Student: What chemical problem does a binder face on the DRBM domain-containing protein from Rhizoctonia solani?

Tutor: The site mixes greasy side chains, including a tryptophan, with polar groups and an exposed stretch of backbone. A binder has to cover the former while offering hydrogen bonds to the latter. Every structure and binding outcome here is a computational call, not a measurement.

Student: The target sequence is: MAGAYQFQSPTQYLTYHAQLQEWADRNHVLLEWQLLQTEYVNGVSVHSVCPSIAGNRVTWAVGRGRQMKHAKDASAEVLINTPGALSQALNGRG

The starting nanobody is: QVQLVETGGGLVQAGGSLRLSCVASGGISSIFLTGWFRQAPGKERDFVAGIPISDGETYYQDSVKGRFTISRDNAKNTVYLQMNSLKPEDTAVYYCKAYYISYSGGGYNSSVWGRGTLVTVSS

In silico complex, binder last:
């Protein structure tokens, strides 16, 4: 975990996704999101995403949601709660 | 639906070793990450180690790097934590946590904790 940002328990105004974006901004790191697929589950679309951090996909950090913002948030939660994953992604392997 | 059971805790002297096991059952094919956490008395649960289902990469808290190893045996649906060079400050209840996709819950992310196994390291 980069020392430039302290991750916190989320609120409705400070989601895991927002915190991950702030971490990326403070560390001058490009954070992108890759849409892996869209499925229909009981007639409702569900999006699966994973992040790219400094051009390195972290394919295991999957988030799923009906809206892209919710899918990103689920993925960010997994990353933030797995210390070391962010620093390893910066070093070229997720 | 996913259930986790930890085993392997016990009393060990400083410098000793233990291997913890986390056996998963239920909708286990949807697990994508398993981790070990620990909780010392009066403290919050802290991350110890994690292993994604893919890539074989592993992640560790700094204080356990070089002493602890997380591994996975997919045939047994088991994730292990090999703990070497144990110190009294490693004393805690160790929990495994699985992150999975809950298809009965609409296909969204979910997670589950095991019940924990106590590790006591005496000096």
């Amino acid at each position: 975990m980069a020392g430039a940002y302290q991750f916190q328990s989320p609120t409705q105004y400070l989601t895991y996704h927002a915190q991950l974006q702030e971490w990326a901004d403070r560390n001058h790191v490009l954070l992108e999101w890759q849409l892996l697929q869209t499925e229909y589950v009981n007639g409702v679309s569900v999006h699966s995403v994973c992040p790219s951090i400094a051009g390195n996909r972290v394919t295991w950090a999957v988030g799923r949601g009906r809206q892209m913002k919710h899918a990103k948030d689920a993925s960010a939660e997994v990353l933030i709660n797995t210390p070391g994953a962010l620093s390893q992604a910066l070093n070229g392997r997720g | 639906q996913v259930q986790l059971v930890e085993t392997g805790g016990g009393l060990v002297q400083a410098g000793g070793s233990l291997r913890l096991s986390c056996v998963a059952s239920g909708g286990i094919s949807s697990i994508f990450l398993t981790g070990w956490f620990r909780q010392a008395p009066g403290k919050e649960r802290d991350f110890v180690a994690g292993i994604p289902i893919s890539d074989g990469e592993t992640y560790y808290q700094d204080s356990v790097k070089g002493r602890f190893t997380i591994s996975r045996d997919n045939a047994k649906n088991t994730v292990y934590l090999q703990m070497n060079s144990l110190k009294p400050e490693d004393t805690a209840v160790y929990y495994c946590k699985a992150y999975y996709i809950s298809y009965s819950g609409g296909g969204y992310n979910s997670s589950v904790w095991g019940r924990g196994t106590l590790v006591t390291v005496s000096s």

Numbering is sequential along each chain, and mutations are always in the binder. Each variant is compared with the parent sequence, the best so far. True or false: P52L+N109Y changes predicted binding very little.

Tutor: False; it deteriorates sharply, and no reliable complex emerges. In CDR2, Pro52 rests on the target's Trp60. In CDR3, Asn109 hydrogen-bonds to the target backbone at Val62 and Arg64 and lies against Ala74. A bulky tyrosine probably cannot copy that small amide, though losing the rigid proline may also matter.

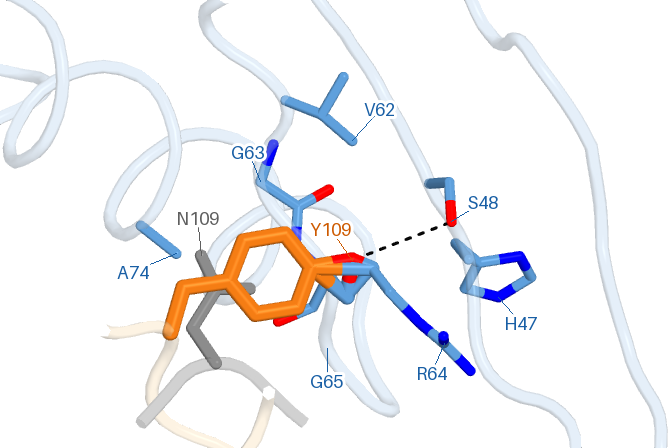
N109Y near target Val62, Arg64 and Ala74, with the old side chain gray, the new one orange and target residues blue. Here and below, any dashes link polar atoms that lie close in one sampled model; a bond that most other predictions lack is treated as absent in the text.

Student: Does D55G+I101L improve predicted binding, or is it a liability?

Tutor: It's a large liability, leaving the placement uncertain. Asp55 in CDR2 only grazes the target's Thr59 and Trp60, while Ile101 in CDR3 leans on its Arg64. Glycine may loosen one loop, or leucine's different branching may misfit in the other.

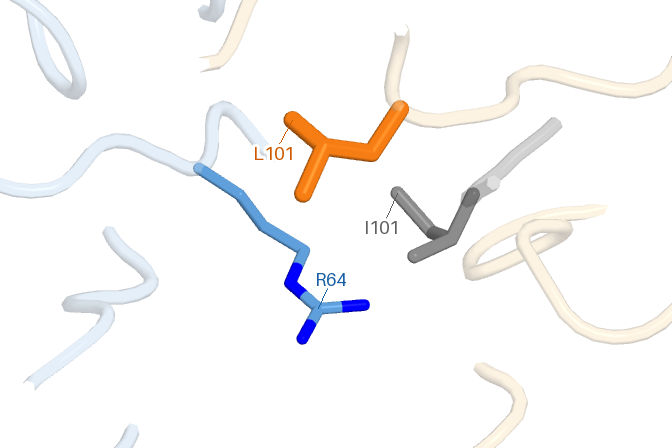
I101L beside target Arg64.

Student: Does F32M+D55R+Y59W+Y103E make this a better binder?

Tutor: No, a far worse one in prediction, with no dependable fit. The binder's Tyr59, in CDR2, hydrogen-bonds to target Trp60 and nestles against it and Thr82, Gly84, Ala85 and Gln88. Tryptophan may be too large there. But CDR1's Phe32 also gives up the ring covering target Val78, and peripheral positions 55 and 103 change charge, so the blame is unassigned.

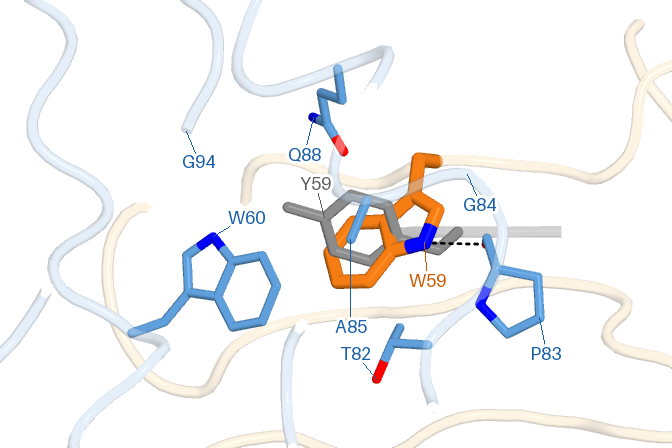
Y59W among target Trp60, Thr82, Gly84, Ala85 and Gln88.

Student: What is the expected binding outcome of G107N+N109D?

Tutor: Probably much diminished binding; the docking becomes unreliable. Gly107 in CDR3 makes a backbone hydrogen bond to target Arg64, and a side chain might crowd that approach. Aspartate keeps Asn109's shape but cannot donate hydrogen bonds to backbone carbonyls.

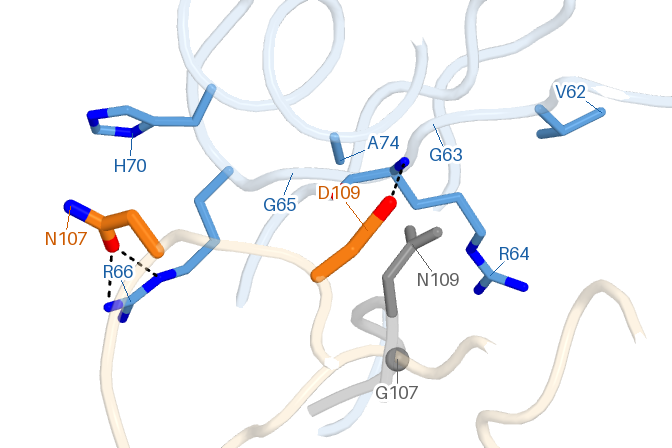
N109D and G107N near target Val62, Gly63, Arg64 and Gly65.

Student: True or false: L33T+Y99H+G107A leaves predicted binding about the same.

Tutor: False; it falls steeply, without a trustworthy structure. Leu33 in CDR1 supplies nonpolar contact with target Trp60, and threonine is smaller and more polar. Tyr99 in CDR3 merely brushes target Val78 and Asn81. Even alanine might hinder Gly107's backbone bond, although that is untested alone.

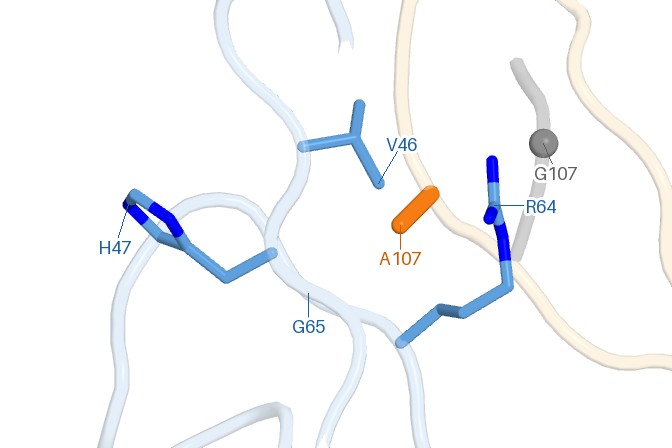
G107A, overlaid on the parent's pose, near target Val46, Arg64 and Gly65.

Student: Is S54T+T58A+Y59M a predicted improvement or a liability?

Tutor: A liability, though milder. All three lie in CDR2, where positions 54 and 58 stay at the fringe. Met59 still meets the target's Trp60, Thr82 and Ala85, but loses tyrosine's hydrogen bond and its packing with Gly84 and Gln88. Greasiness alone apparently does not replace a flat ring with a polar tip.

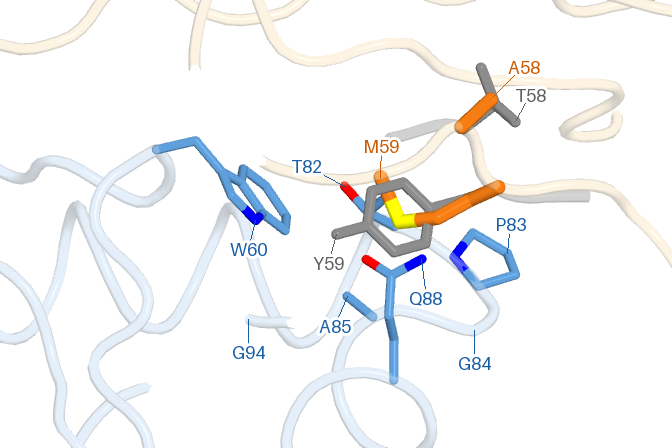
Y59M and T58A near target Trp60, Thr82, Ala85 and Gln88.

Student: Would P52L+E57Q+N109Y give a better binder?

Tutor: No, it is modelled as far worse, with no convincing arrangement. Glu57 in CDR2 hardly reaches the target's Gln88 and Gly94. Neutralizing it does not rescue the pair that already replaced Pro52 beside target Trp60 and the backbone-binding Asn109.

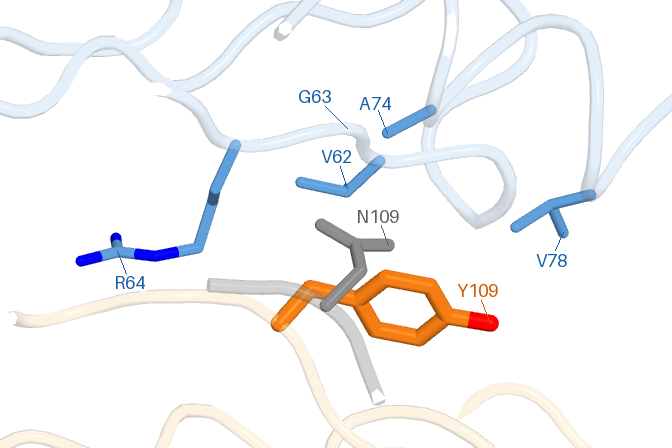
N109Y near target Val62, Arg64, Ala74 and Val78.

Student: What should we expect from P52L+I101L+S102T+G106D?

Tutor: Probably much weaker binding, and the pose is unresolved. In CDR3, Ser102 has no lasting contact and Gly106 only skims target Val41 and Val46, unpromising neighbours for a carboxylate. The leucines again replace residues fitted to target Trp60 and Arg64, so several causes are plausible.

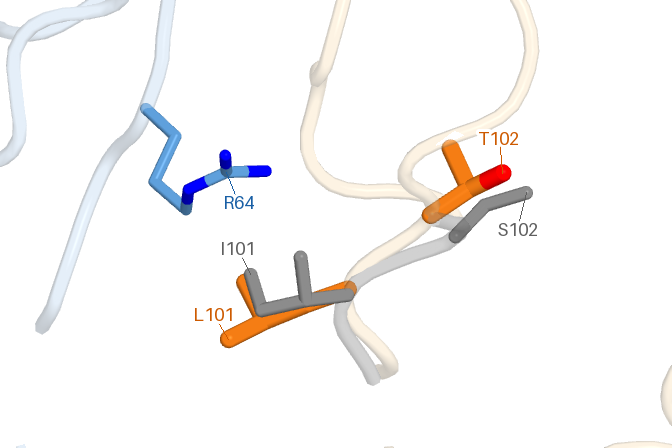
I101L and S102T beside target Arg64.

Student: True or false: D55E+Y59H hardly alters predicted binding.

Tutor: False; it deteriorates, and the nanobody sits differently. His59 still touches target Trp60 but hydrogen-bonds to Gln88 instead, losing Thr82, Gly84 and Ala85. Glu55 now lies against target Leu36. The smaller ring seems unable to hold the original arrangement.

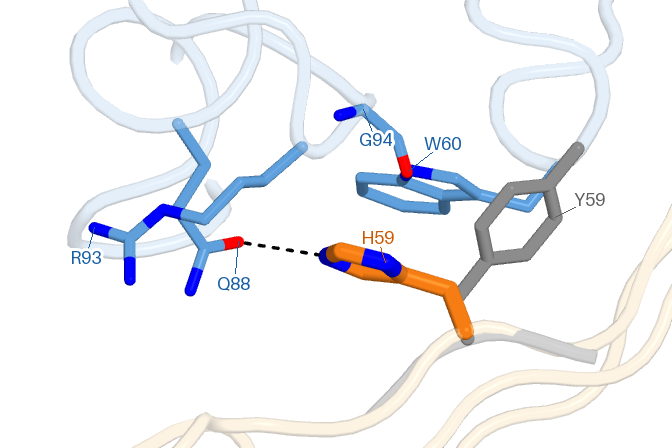
Y59H near target Trp60 and Gln88, with the parent laid onto the new pose.

Student: Does E57M+Y59Q+Y103D+Y108E help or hurt in the predictions?

Tutor: It hurts badly, and no clear binding mode remains. Tyr108 in CDR3 covers the target's Val46, Gly65 and Arg66. Glutamate might seem suited to arginine, but it removes that broad surface just as Tyr59 loses its ring. Those losses probably outweigh the changes at outlying positions 57 and 103.

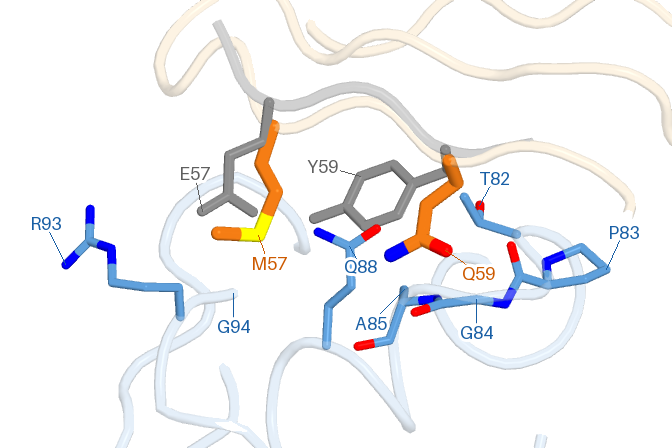
Y59Q and E57M, overlaid on the parent's pose, near target Thr82, Ala85 and Gln88.

Student: Does T58Y+Y59K+Y99R+Y108Q make a better binder?

Tutor: No, a far worse one by computation, with its position in doubt. Flexible polar chains replace the well-packed rings at 59 and 108, plus the lightly engaged Tyr99. A new tyrosine at 58, where threonine only grazes target Gln88, does not compensate.

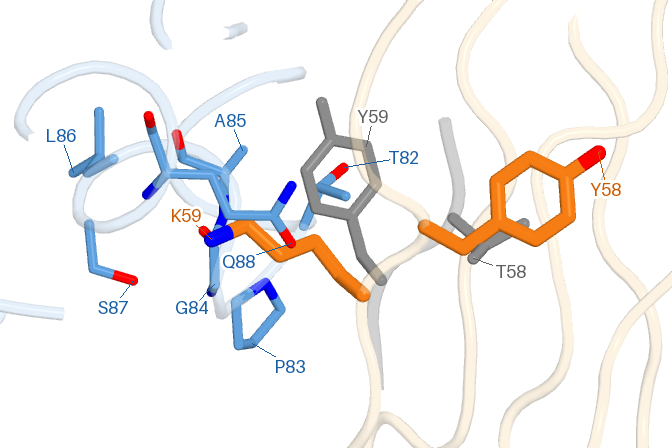
Y59K and T58Y, overlaid on the parent's pose, near target Thr82, Gly84 and Gln88.

Student: What is the expected outcome of D55E+E57T?

Tutor: Probably improved binding, so this becomes the parent sequence. Thr57 settles against target Gln88, which glutamate scarcely reached, while Glu55 holds no persistent contact. A compact, uncharged side chain may suit this rim, but the two mutations are not separated.

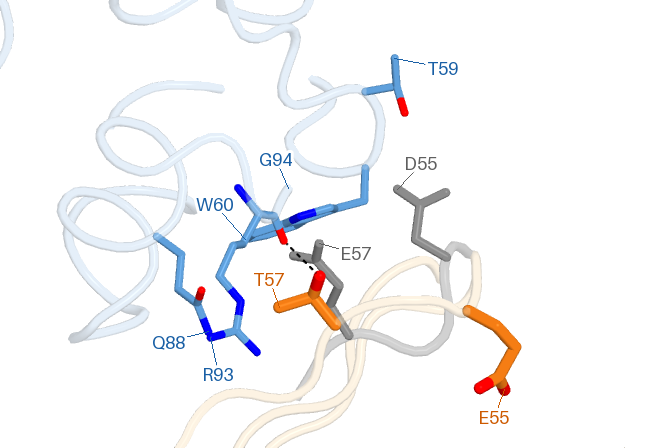
E57T and D55E near target Thr59, Trp60 and Gln88.

Student: True or false: F32W+Y59K+G107L makes little predicted difference.

Tutor: False; binding deteriorates greatly, and the complex is poorly defined. Tryptophan enlarges the ring over target Val78, lysine removes the ring beside Trp60, and leucine adds bulk where Gly107 bonds to Arg64. Any could spoil the fit.

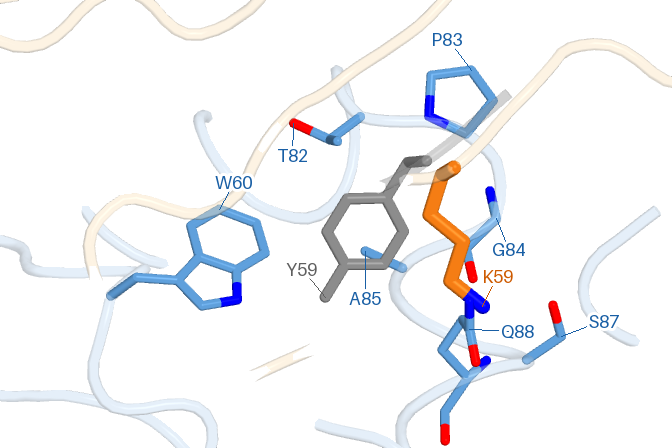
Y59K, overlaid on the parent's pose, near target Trp60, Thr82 and Gln88.

Student: Is L33V+S102D+Y108F predicted to improve binding, or is it a liability?

Tutor: It improves binding, and all three carry forward. Val33 still meets target Trp60, and Phe108 still covers Val46, Gly65 and Arg66, suggesting that the hydroxyl is dispensable. Asp102 stays out of steady contact. Meanwhile, the binder's unchanged Tyr99 now presses on target Glu77 and Val78 and hydrogen-bonds to Asn81. A subtle reseating may explain the gain.

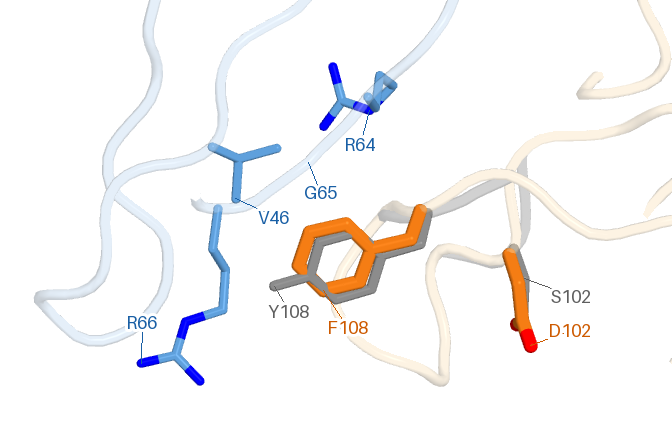
Y108F and S102D near target Val46, Arg64, Gly65 and Arg66.

Student: Does P52S+T57E+Y99E+G107R make it a better binder?

Tutor: No, a much worse one as modelled, lacking a credible pose. Glutamate at 99 trades the newly engaged ring for negative charge near target Glu77. Pro52's contact with target Trp60 and the compact Gly107 are also disturbed, while 57 simply reverts. Repulsion is only one candidate explanation.

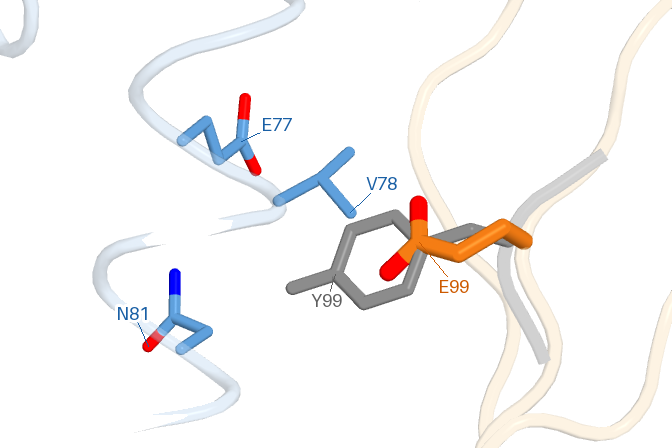
Y99E, overlaid on the parent's pose, near target Glu77, Val78 and Asn81.

Student: What is the expected outcome of T34V+Y99H+G105R+S110A?

Tutor: Probably improved binding, making this the parent sequence. His99 keeps target Val78 but lets go of Glu77 and Asn81, and the binder's Lys97 now hydrogen-bonds to Asn81. Position 34 in CDR1 and positions 105 and 110 in CDR3 have no steady contact before or after, so contacts alone do not explain the gain. Y99H also appeared alongside L33T+G107A, which suggests those partners caused that earlier drop.

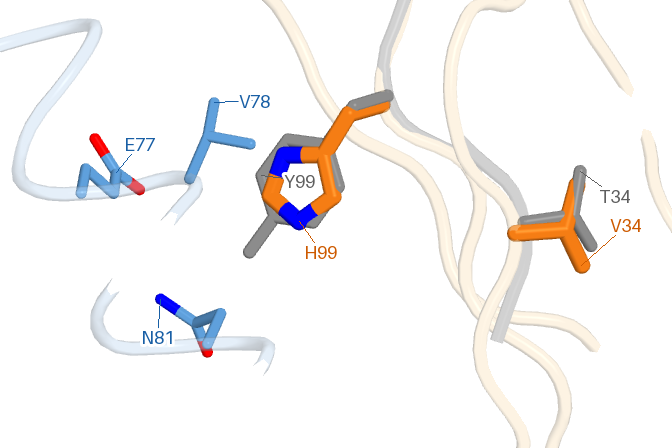
Y99H and T34V near target Glu77, Val78 and Asn81.

Student: True or false: P52Y+Y59S barely shifts predicted binding.

Tutor: False; it drops heavily, with no dependable structure. Both positions flank target Trp60, but moving the tyrosine does not preserve the fit. It may crowd proline's place, while serine keeps a hydroxyl without the reach or surface of Tyr59.

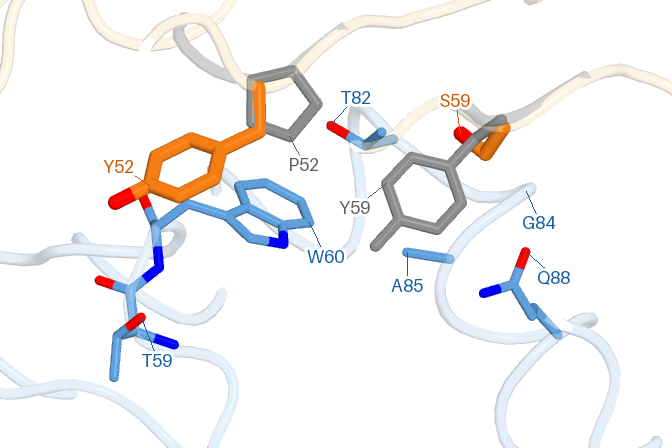
Y59S and P52Y, overlaid on the parent's pose, near target Trp60, Thr82 and Gln88.

Student: Is P52K+Y59I+F108Y a predicted gain or a liability?

Tutor: A severe liability, leaving the orientation unsettled. Tyrosine at 108 packed well in earlier parents, so the CDR2 mutations are likelier causes. Lysine brings a long, charged chain beside target Trp60, and isoleucine lacks Tyr59's flat face and hydrogen bond.

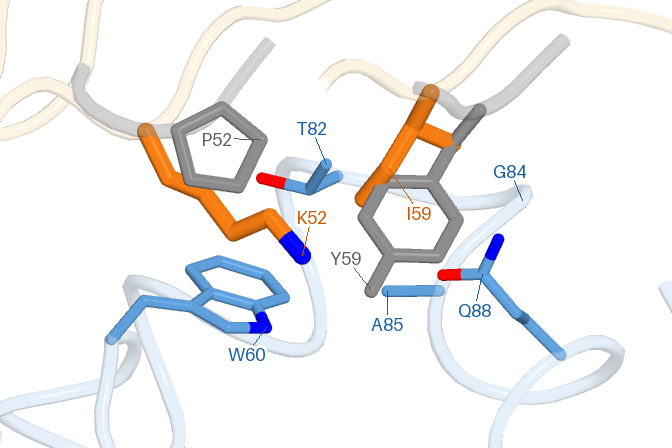
Y59I and P52K near target Trp60, Thr82, Ala85 and Gln88.

Student: Does Y59L+G106I make a better binder?

Tutor: No, a far worse one in prediction, again without a secure placement. Leucine cannot supply tyrosine's side-chain hydrogen bond to target Trp60. Isoleucine might seem suited to target Val41 and Val46, but could restrict the loop at Gly106.

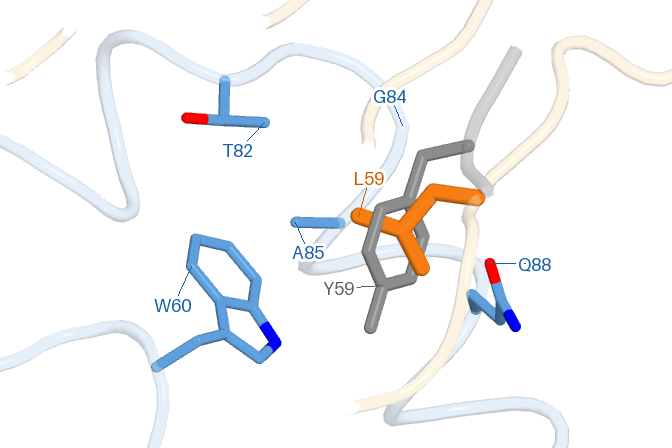
Y59L among target Trp60, Thr82, Gly84, Ala85 and Gln88.

Student: Which design comes out best overall?

Tutor: The one carrying L33V+T34V+D55E+E57T+Y99H+S102D+G105R+Y108F+S110A. It is predicted to bind far better than the start, with a confidently modelled interface in which Glu55 now hydrogen-bonds to target Thr59 and rests on Trp60.

Its sequence is: QVQLVETGGGLVQAGGSLRLSCVASGGISSIFVVGWFRQAPGKERDFVAGIPISEGTTYYQDSVKGRFTISRDNAKNTVYLQMNSLKPEDTAVYYCKAHYIDYSRGGFNASVWGRGTLVTVSS

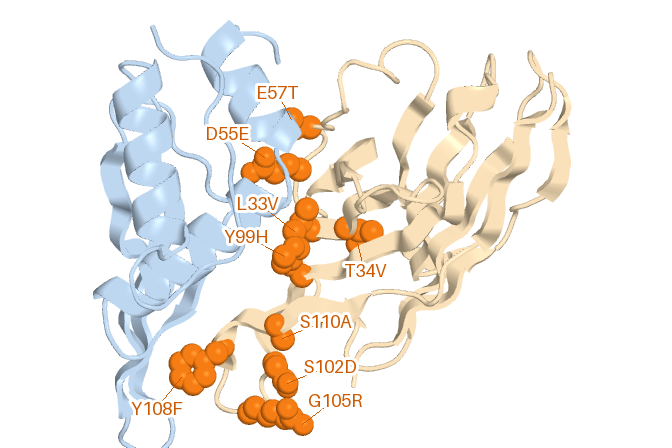
The final complex, with the target pale blue, the binder pale orange and side chains that differ from the start as orange spheres.

Student: So what does this target want from a binder?

Tutor: Around the target's Trp60, the predictions favor Tyr59, which combines a hydrogen bond with broad packing against the neighbouring helix, supported by Pro52 and an aliphatic residue at 33. Along the target's Val62 to Arg66 stretch, they favor a bare glycine at 107, asparagine's amide at 109, Ile101 against Arg64 and an aromatic ring at 108. Between these patches, Phe32 and His99 cover target Val78, framework Phe47 covers Thr82 and Pro83, and Lys97 bonds to Asn81.

They favor modest changes at the rim, and disfavor replacing Pro52, Tyr59, Gly107 or Asn109, or trading contact rings for flexible polar chains. Since the mutations always come in groups, these preferences remain inferences.